Recognition of the OppF protein by a helical minibinder

A binder at this site on OppF, the ATP-binding protein of a bacterial oligopeptide ABC transporter, faces a surface of mixed chemistry. Nonpolar side chains on helices and a proline-containing loop lie among amides, hydroxyls and charges. Covering nonpolar surface releases water favorably, whereas covering a polar group is costly unless it finds a new partner.

The target sequence is: MADERPLLAVRGLKKHFALGQGKLLKAVEQFTLSVRVGETVGLVGESGCGKSTAGRTIMRLYEATEGEVLFDGEDVHRLRGRKLQAFRRSVQMVFQDPYASLNPRITVGGIVGEGLDIHRLCAGRRERAARVAELLQAVGLPEDAAGRYPHEFSGGQRQRIGIARALAVEPRLLVADEPLSALDVSVQAQVVQLLYRLQRERGLTYLFIAHDLAMVKLISDRVGVMYLGCLVETAPSAELYARPQHPYTQSLLAAAPLPDPAAERLRPRLLPSGEPPSPLDPPSGCPFRTRCPHAQPVCAASMPAPKTVGPDHTVACHLI

The starting binder, 64 residues long, is: MTEYEKTLEVIVEQAKDPKETERAVRLFYWFRKKLEQNGLLNERLERIAEEVEEFLEEVMKANQ

A model of the two together, with the target as the first chain:
């Protein structure tokens, strides 16, 4: 289980988008992260920091500009033919907005079974129907759900449909991009419980993209923190919250725990002073240097490489 | 029965499986905190949550 080779190893990943007029969006500029089999890694940062782009580039929905993405030891961006198809089956996405991701003109059974058809995983209609029924049961949906349409279900139930669709092809890694953000607290708890059960029962590995620090703390074994396209710190969840090392992480987590209901408001609002720099014109070197209380000339001169500062704890800061 | 009470029941049932107990306990405390932060933890729900907490503590002891 805790093998030396991780399921996913991302090394020096960059993803840039060419815009008109010679402008370049540096959506991901330095991203090095590994994910072990059966692990949940949470990825956090401000809106627009590159979290979703990193996830999509890892899945080869976007082509990497630079760097390597190794899945089970093989470079995803060099795969062709059958190996690429096997990779696309092995890594599946759970989307933030189930309304946008579920075709409303297709039955739930059609939605869930699409991957079975694409990958030719069933011998005939009878086997396909049985596997769809099993998948719907696995995510806690009613027995008759397969013949119904997405609009007949709640937001939480539609998210379960999306999870069932992702599970249909028996993936090894789920990339969940803000999968809970639109749901009320009871439904969030229920979906977290479902994700826990599926991980235990099917040996799933999760890359969990979210902005809610409390949720990430709850669900993740390790957490990666992103700022302006850079993964600035990774650590075991408990270690990150107890001993953040990167000045950005410290700033993000610096809200004093309040004994009242206001504590939740502090996390998204830890960025009240000064605007973050534009990803179209990012600071040279360390992207946080223009807002960092410890900035020194070396921070402007070069991008800090990630350094190991403890077990499973890496920090991309020159001053550590 | 409210959705919040139903969620607590599901947590309790999950906690009965020794392999799920620690995750169920973590989920319970996260959920209770979220209810408190959003002003949803009324007197009745608070009593139910206290009963669930006592149960979870006993299950954790039994699993040691």
């Amino acid at each position: 289980m805790a093998d030396e080779r991780p399921l996913l190893a991302v090394r020096g990943l960059k993803k840039h988008f060419a815009l008109g007029q010679g402008k370049l969006l540096k959506a991901v500029e330095q991203f090095t992260l590994s994910v072990r089999v059966g692990e949940t890694v949470g990825l956090v940062g401000e809106s627009g920091c590159g979290k979703s782009t990193a996830g999509r580039t890892i899945m080869r929905l976007y082509e990497a500009t630079e760097g390597e993405v190794l899945f089970d030891g093989e470079d995803v961006h060099r795969l062709r033919g059958r190996k690429l198809q096997a990779f696309r089956r092995s890594v599946q996405m759970v989307f933030q907005d189930p309304y946008a991701s579920l075709n409303p003109r297709i039955t739930v059974g059609g939605i869930v079974g699409e991957g079975l058809d694409i990958h030719r995983l069933c011998a005939g209609r009878r086997e396909r129907a049985a596997r769809v029924a099993e998948l719907l049961q696995a995510v806690g949906l009613p027995e008759d759900a397969a013949g119904r349409y997405p609009h007949e279900f709640s937001g939480g139930q539609r998210q379960r449909i999306g999870i069932a669709r992702a599970l249909a092809v028996e993936p090894r890694l789920l990339v969940a991009d803000e999968p809970l953000s639109a749901l009320d607290v009871s439904v969030q708890a229920q979906v977290v419980q479902l994700l826990y059960r599926l991980q235990r029962e099917r040996g799933l590995t999760y890359l969990f993209i979210a902005h809610d620090l409390a949720m990430v703390k709850l669900i993740s074994d390790r957490v990666g923190v992103m700022y302006l396209g850079c993964l600035v710190e990774t650590a075991p969840s408990a270690e990150l919250y107890a001993r953040p090392q990167h000045p950005y992480t410290q700033s993000l987590l610096a809200a004093a725990p309040l004994p009242d209901p206001a504590a939740e408001r502090l996390r998204p609002r830890l960025l009240p002073s000064g605007e973050p720099p534009s990803p179209l014109d990012p600071p040279s070197g360390c992207p946080f240097r223009t807002r960092c209380p410890h900035a020194q000339p070396v921070c402007a001169a070069s991008m800090p490489a990630p350094k190991t500062v403890g077990p499973d704890h890496t920090v991309a800061c020159h001053l550590i | 029965m409210t959705e919040y009470e139903k969620t607590l029941e599901v947590i309790v049932e999950q906690a009965k499986d020794p392999k799920e107990t620690e995750r169920a306990v973590r989920l319970f405390y996260w959920f209770r905190k979220k209810l408190e932060q959003n002003g949803l933890l009324n007197e009745r729900l608070e009593r139910i949550a206290e009963e669930v907490e006592e149960f979870l503590e006993e299950v954790m002891k039994a699993n040691q």

All structures and outcomes here are computed predictions, plausible but untested by experiment. Every mutation is in the binder, and residues numbered above 64 belong to the target. The starting design serves as the best design so far until a variant outranks it.

The first trial is Thr7→His, in the binder's first helix, where threonine forms a hydrogen bond with the target's Gln190. The variant is predicted to bind far worse and is set aside. It cannot be placed reliably on the target, so its contacts offer no explanation, though the ring may be too bulky here.

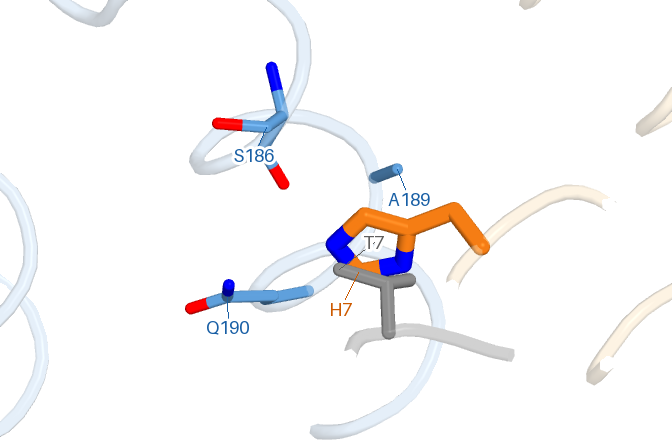
Thr7→His beside Ser186, Ala189 and Gln190, with the old side chain gray, the new one orange and target residues blue. Dashes in these pictures mark polar contacts in a single prediction; the text goes by what most predictions agree on, which may be fewer bonds.

Thr7→Ser removes a methyl group from the same partner of Gln190. Predicted affinity is about the same, and threonine stays. Serine retains the hydrogen bond and adds one to the backbone of Ser186, suggesting that either small hydroxyl side chain fits.

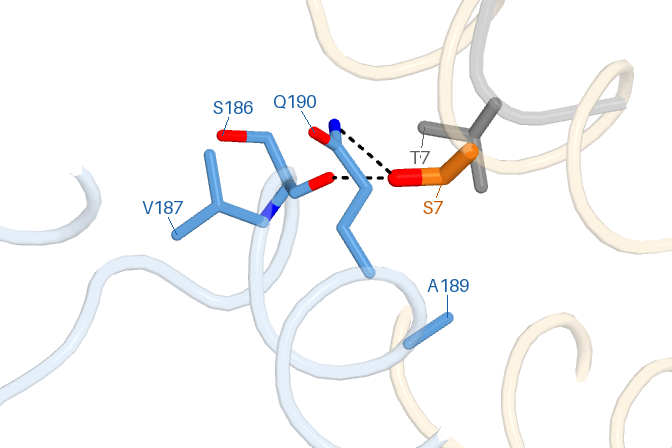
Thr7→Ser with the target's Ser186, Val187, Ala189 and Gln190.

In the second helix, Arg23→Trp replaces a side chain that lies against Tyr196 and hydrogen-bonds to Gln199. This variant ranks far higher and becomes the best design so far. The indole meets Val192, Tyr196, Leu218 and Ile219 and forms a hydrogen bond with Gln193. A broad, rigid ring with a polar NH probably suits this nonpolar patch and its neighboring amide. Some contacts elsewhere disappear, including the bond from Thr7 to Gln190.

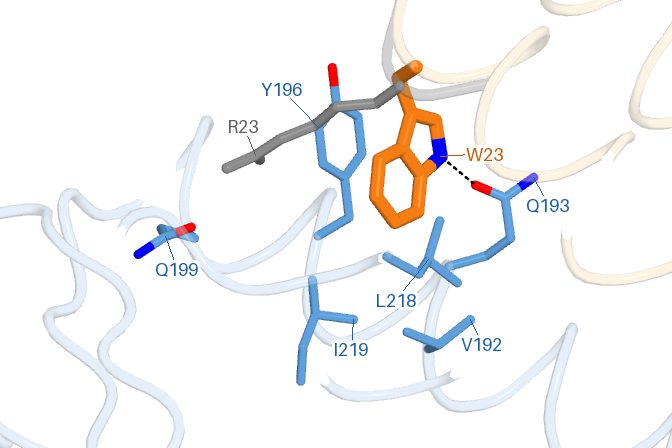
Arg23→Trp with the target's Val192, Gln193, Tyr196, Gln199, Leu218 and Ile219.

With Trp23 carried forward, Lys19→Phe alters a residue that only grazes Tyr196 and Arg200. The ranking is essentially unchanged, so lysine remains. Phenylalanine is just as peripheral and presumably buries little of its ring.

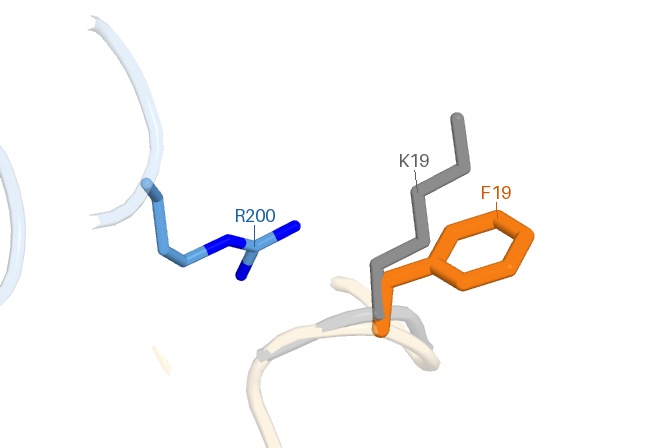
Lys19→Phe with the target's Arg200.

Trp30→Leu exchanges an indole that rests among Gln188, Ala189, Ala214, Met215 and Leu218. The result is expected to be a far weaker binder and is dropped. Leucine still reaches Ala214, Met215 and Leu218 but loses Gln188 and Ala189. It appears too small to span both helical stretches of the target, although it is suitably nonpolar.

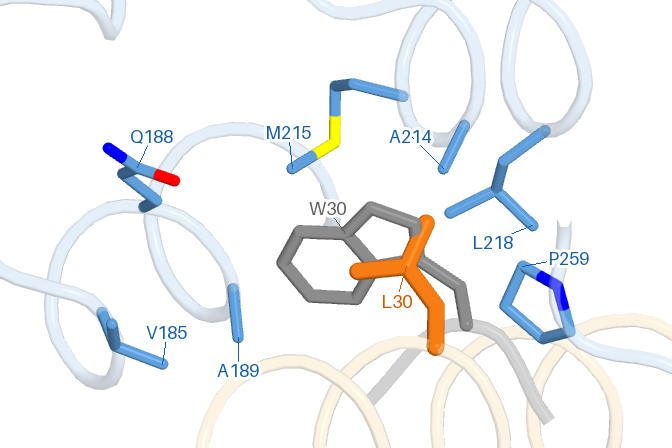
Trp30→Leu with target residues including Gln188, Ala189, Ala214, Met215 and Leu218.

Back in the first helix, Val10→Asn changes a residue in marginal contact with Gln193. Predicted affinity hardly moves, and valine is retained. Asparagine finds no lasting partner on the target, which suggests that this position contributes little directly.

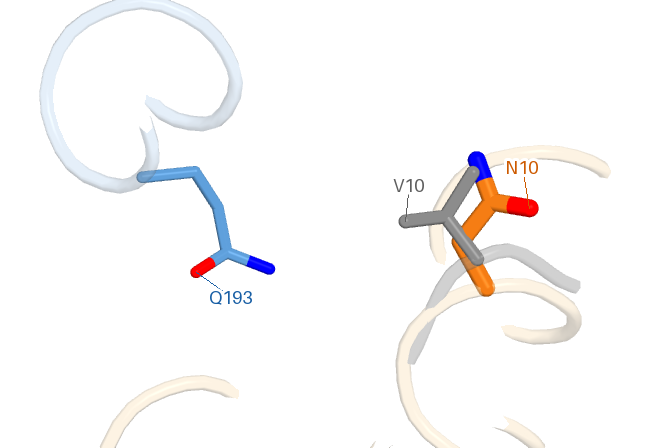
Val10→Asn with the target's Gln193.

Glu3→Asp shortens an acidic side chain that brushes Ser186 and Gln190. The variant ranks about level with the best design so far and is not adopted. Aspartate has only a faint contact with Ser186, and there was probably little interaction to lose.

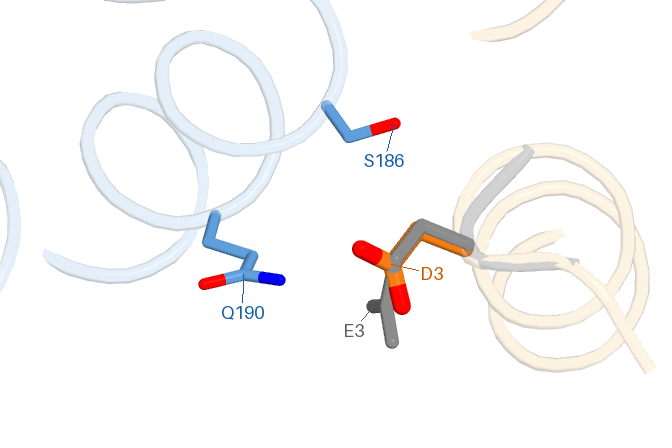
Glu3→Asp with the target's Ser186 and Gln190.

Arg26→Phe replaces a second-helix residue that hydrogen-bonds to the backbone of Leu218. Predicted affinity is far lower, and arginine stays. The phenyl ring touches Ala214, Lys217, Leu218 and Pro259 but cannot supply that bond. Nearby, Trp23 shifts, bonding to the Leu218 backbone instead of Gln193 and leaving Val192. The added nonpolar contact seems not to repay the loss of arginine and the disturbance of its neighbor.

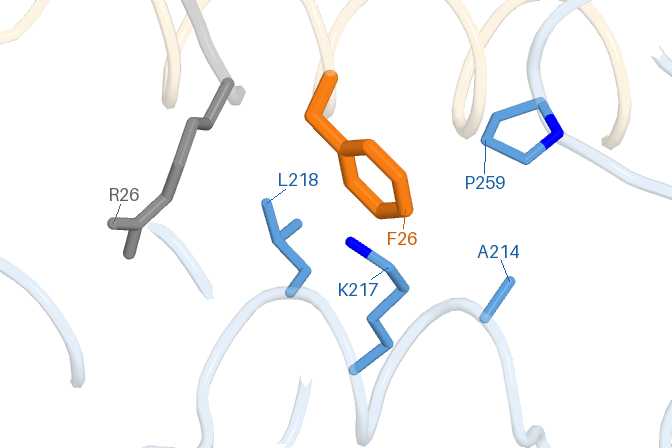
Arg26→Phe with the target's Ala214, Lys217, Leu218 and Pro259.

Trp23→Leu puts an aliphatic group in place of the indole that contacts Val192, Tyr196, Leu218 and Ile219 and bonds to Gln193. This design is predicted to bind far worse, so tryptophan is kept. Leucine reaches only Tyr196. Nonpolar character alone is apparently insufficient without the ring's reach or its hydrogen bond donor.

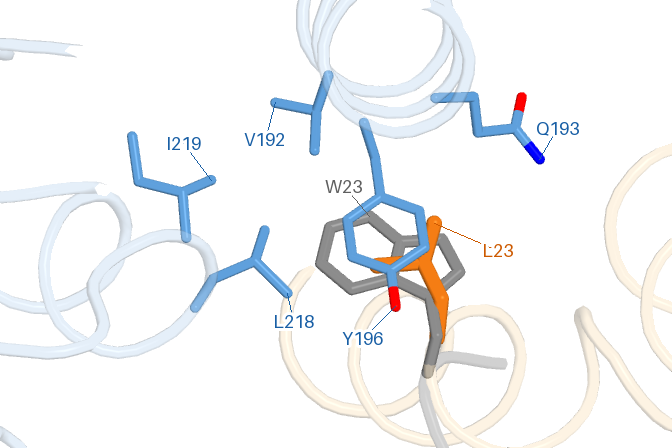
Trp23→Leu with the target's Val192, Gln193, Tyr196, Leu218 and Ile219.

Lys34→Tyr changes a side chain that leans on Val185 and forms a salt bridge with Asp212. The variant ranks lower and is not carried forward. Tyrosine preserves the Val185 contact, but the ion pair is gone, and Phe31 loses touch with Ala189. The missing positive charge beside the target's carboxylate is a likely cause.

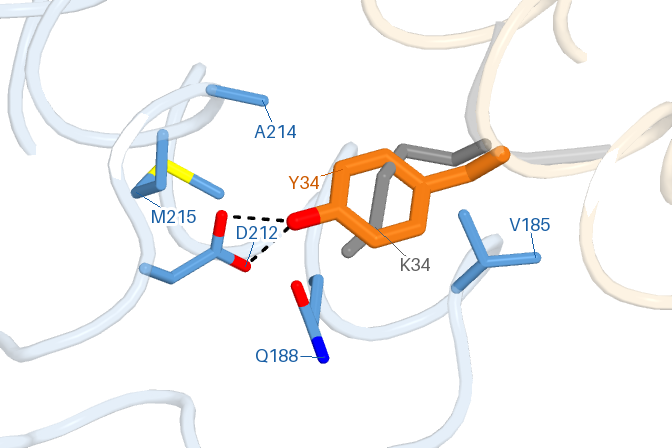
Lys34→Tyr with target residues including Val185 and Asp212.

Tyr4→Asn substitutes a small amide for a first-helix ring that sits against Ser186. It is predicted to bind about as well, and tyrosine remains. Asparagine scarcely reaches Ser186, so the ring's contact with this small polar residue is probably worth little.

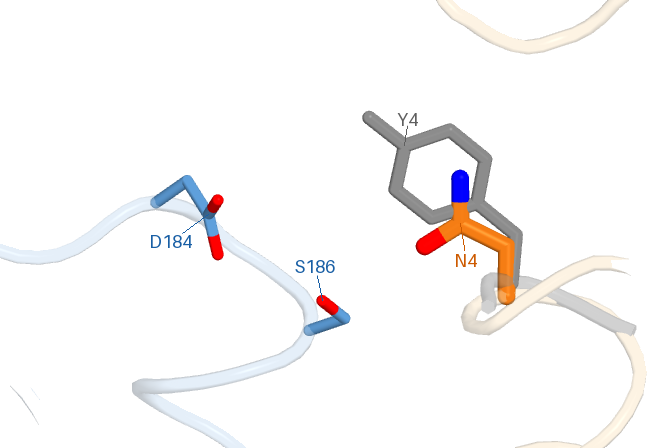
Tyr4→Asn with the target's Asp184 and Ser186.

Trp23→Lys places a flexible cation where the indole bonds to Gln193 and covers the patch around Tyr196 and Leu218. A far weaker binder is expected, and the mutation is discarded. Of those partners, lysine keeps only Tyr196, as arginine and leucine do. This supports the inference that the position favors a large, flat side chain.

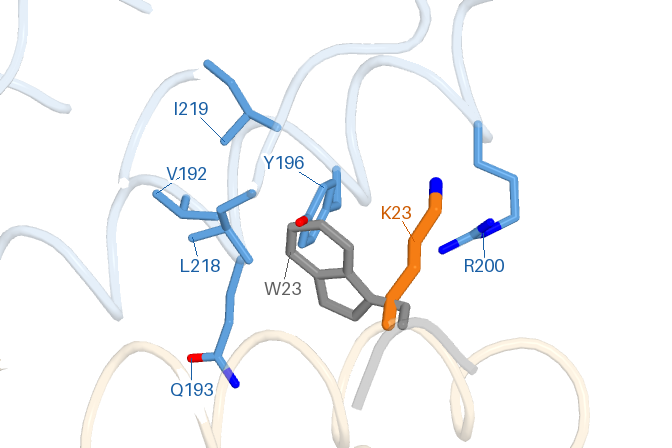
Trp23→Lys with the target's Val192, Gln193, Tyr196, Arg200, Leu218 and Ile219.

Lys33→Phe alters a second-helix residue that touches Pro259 in the target's loop. Predicted affinity is higher, making this the best design so far. Phenylalanine keeps Pro259 and extends to Ala214, Pro257 and Leu258. These nonpolar partners probably suit an aromatic face better than a charged chain, and proline rings often associate well with aromatic ones.

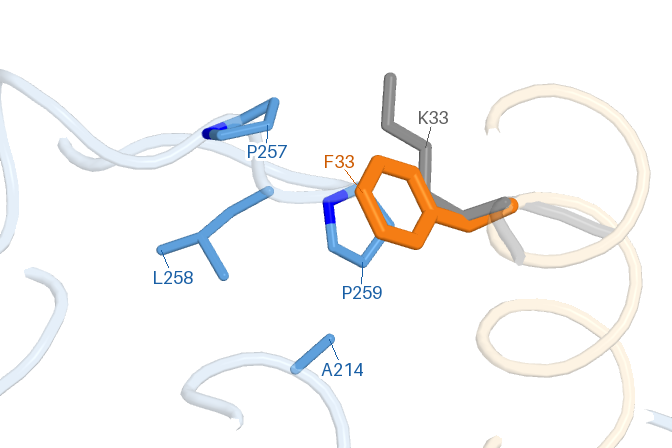
Lys33→Phe with the target's Ala214, Pro257, Leu258 and Pro259.

On the design carrying both Trp23 and Phe33, Tyr4→Glu introduces an acid where the ring meets Ser186. The ranking stays much the same, and the mutation is not kept. Glutamate makes only glancing contact with Ser186, again suggesting a tolerant position.

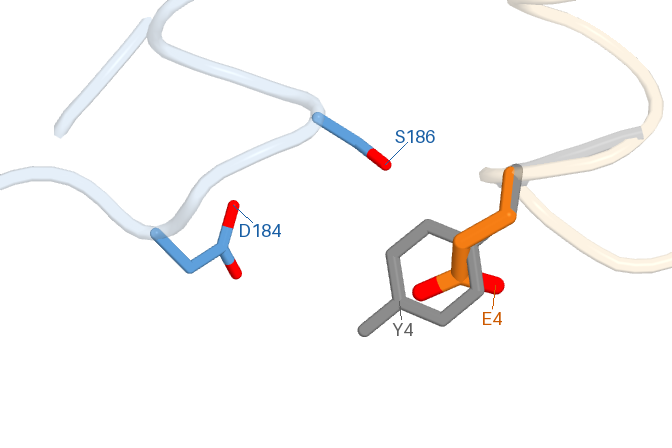
Tyr4→Glu with the target's Asp184 and Ser186.

Asn38→Leu replaces a second-helix amide that just skims Val185. Predicted affinity is about unchanged, so asparagine stays. Leucine does settle against Val185, but this contact may be too exposed to add much.

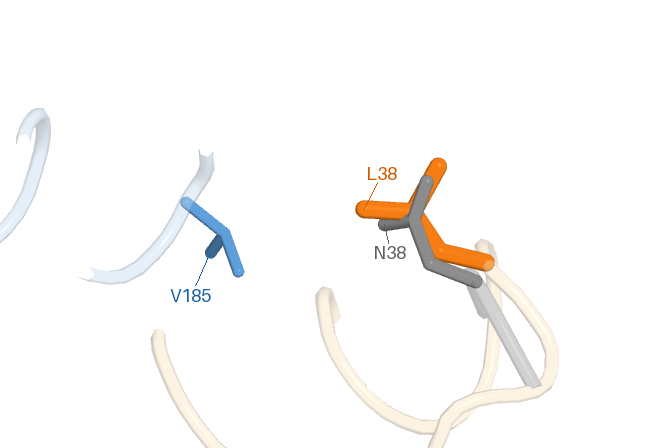
Asn38→Leu with the target's Val185.

Phe31→Thr exchanges a ring that lies over Val185 and Ala189. The variant ranks far lower, and phenylalanine is retained. Threonine loses Val185 and hardly reaches Ala189, probably leaving this nonpolar stretch of helix poorly covered.

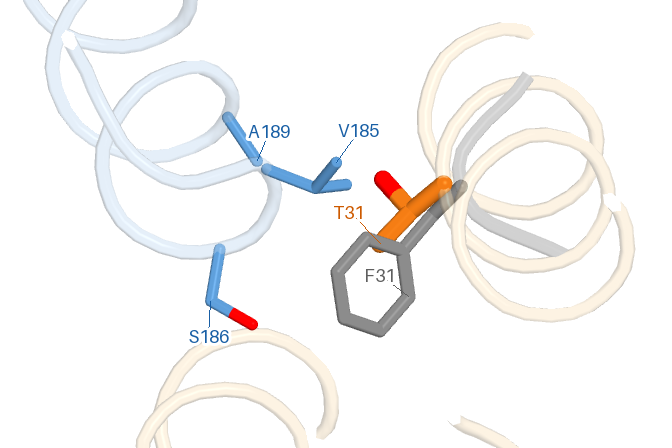
Phe31→Thr with the target's Val185, Ser186 and Ala189.

The best design overall carries Arg23→Trp/Lys33→Phe. It is predicted to bind far better than the starting design, and its interface is modelled with confidence.

Its sequence is: MTEYEKTLEVIVEQAKDPKETEWAVRLFYWFRFKLEQNGLLNERLERIAEEVEEFLEEVMKANQ

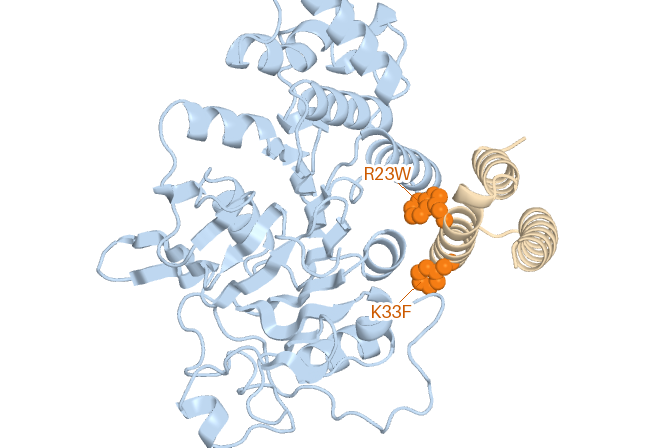
The whole final complex, with the target pale blue, the binder pale orange and the side chains from Arg23→Trp/Lys33→Phe as orange spheres.

The predictions favor a binder whose second helix presents large aromatic side chains to the target's nonpolar patches. In the final model, Trp23 lies against Tyr196 and Leu218 while bonding to Gln193, and Trp30 spans from Gln188 and Ala189 to Ala214, Met215 and Leu218. Phe31 covers Val185 and Ala189, and Phe33 meets Ala214 and the loop from Pro257 to Pro259. Cationic residues are favored where they have specific partners, as Arg26 has in the Leu218 backbone and Lys34 in Asp212. Gln14 bonds to Gln193 and Glu20 pairs with Arg200, although no trial tests their importance.

The changes to avoid, on these predictions, are smaller nonaromatic side chains at binder positions 23, 30 and 31, aromatic replacements for Arg26 or Lys34, and histidine at position 7, where threonine and serine fare alike. The substitutions tried at positions 3, 4, 10, 19 and 38 leave predicted affinity about the same.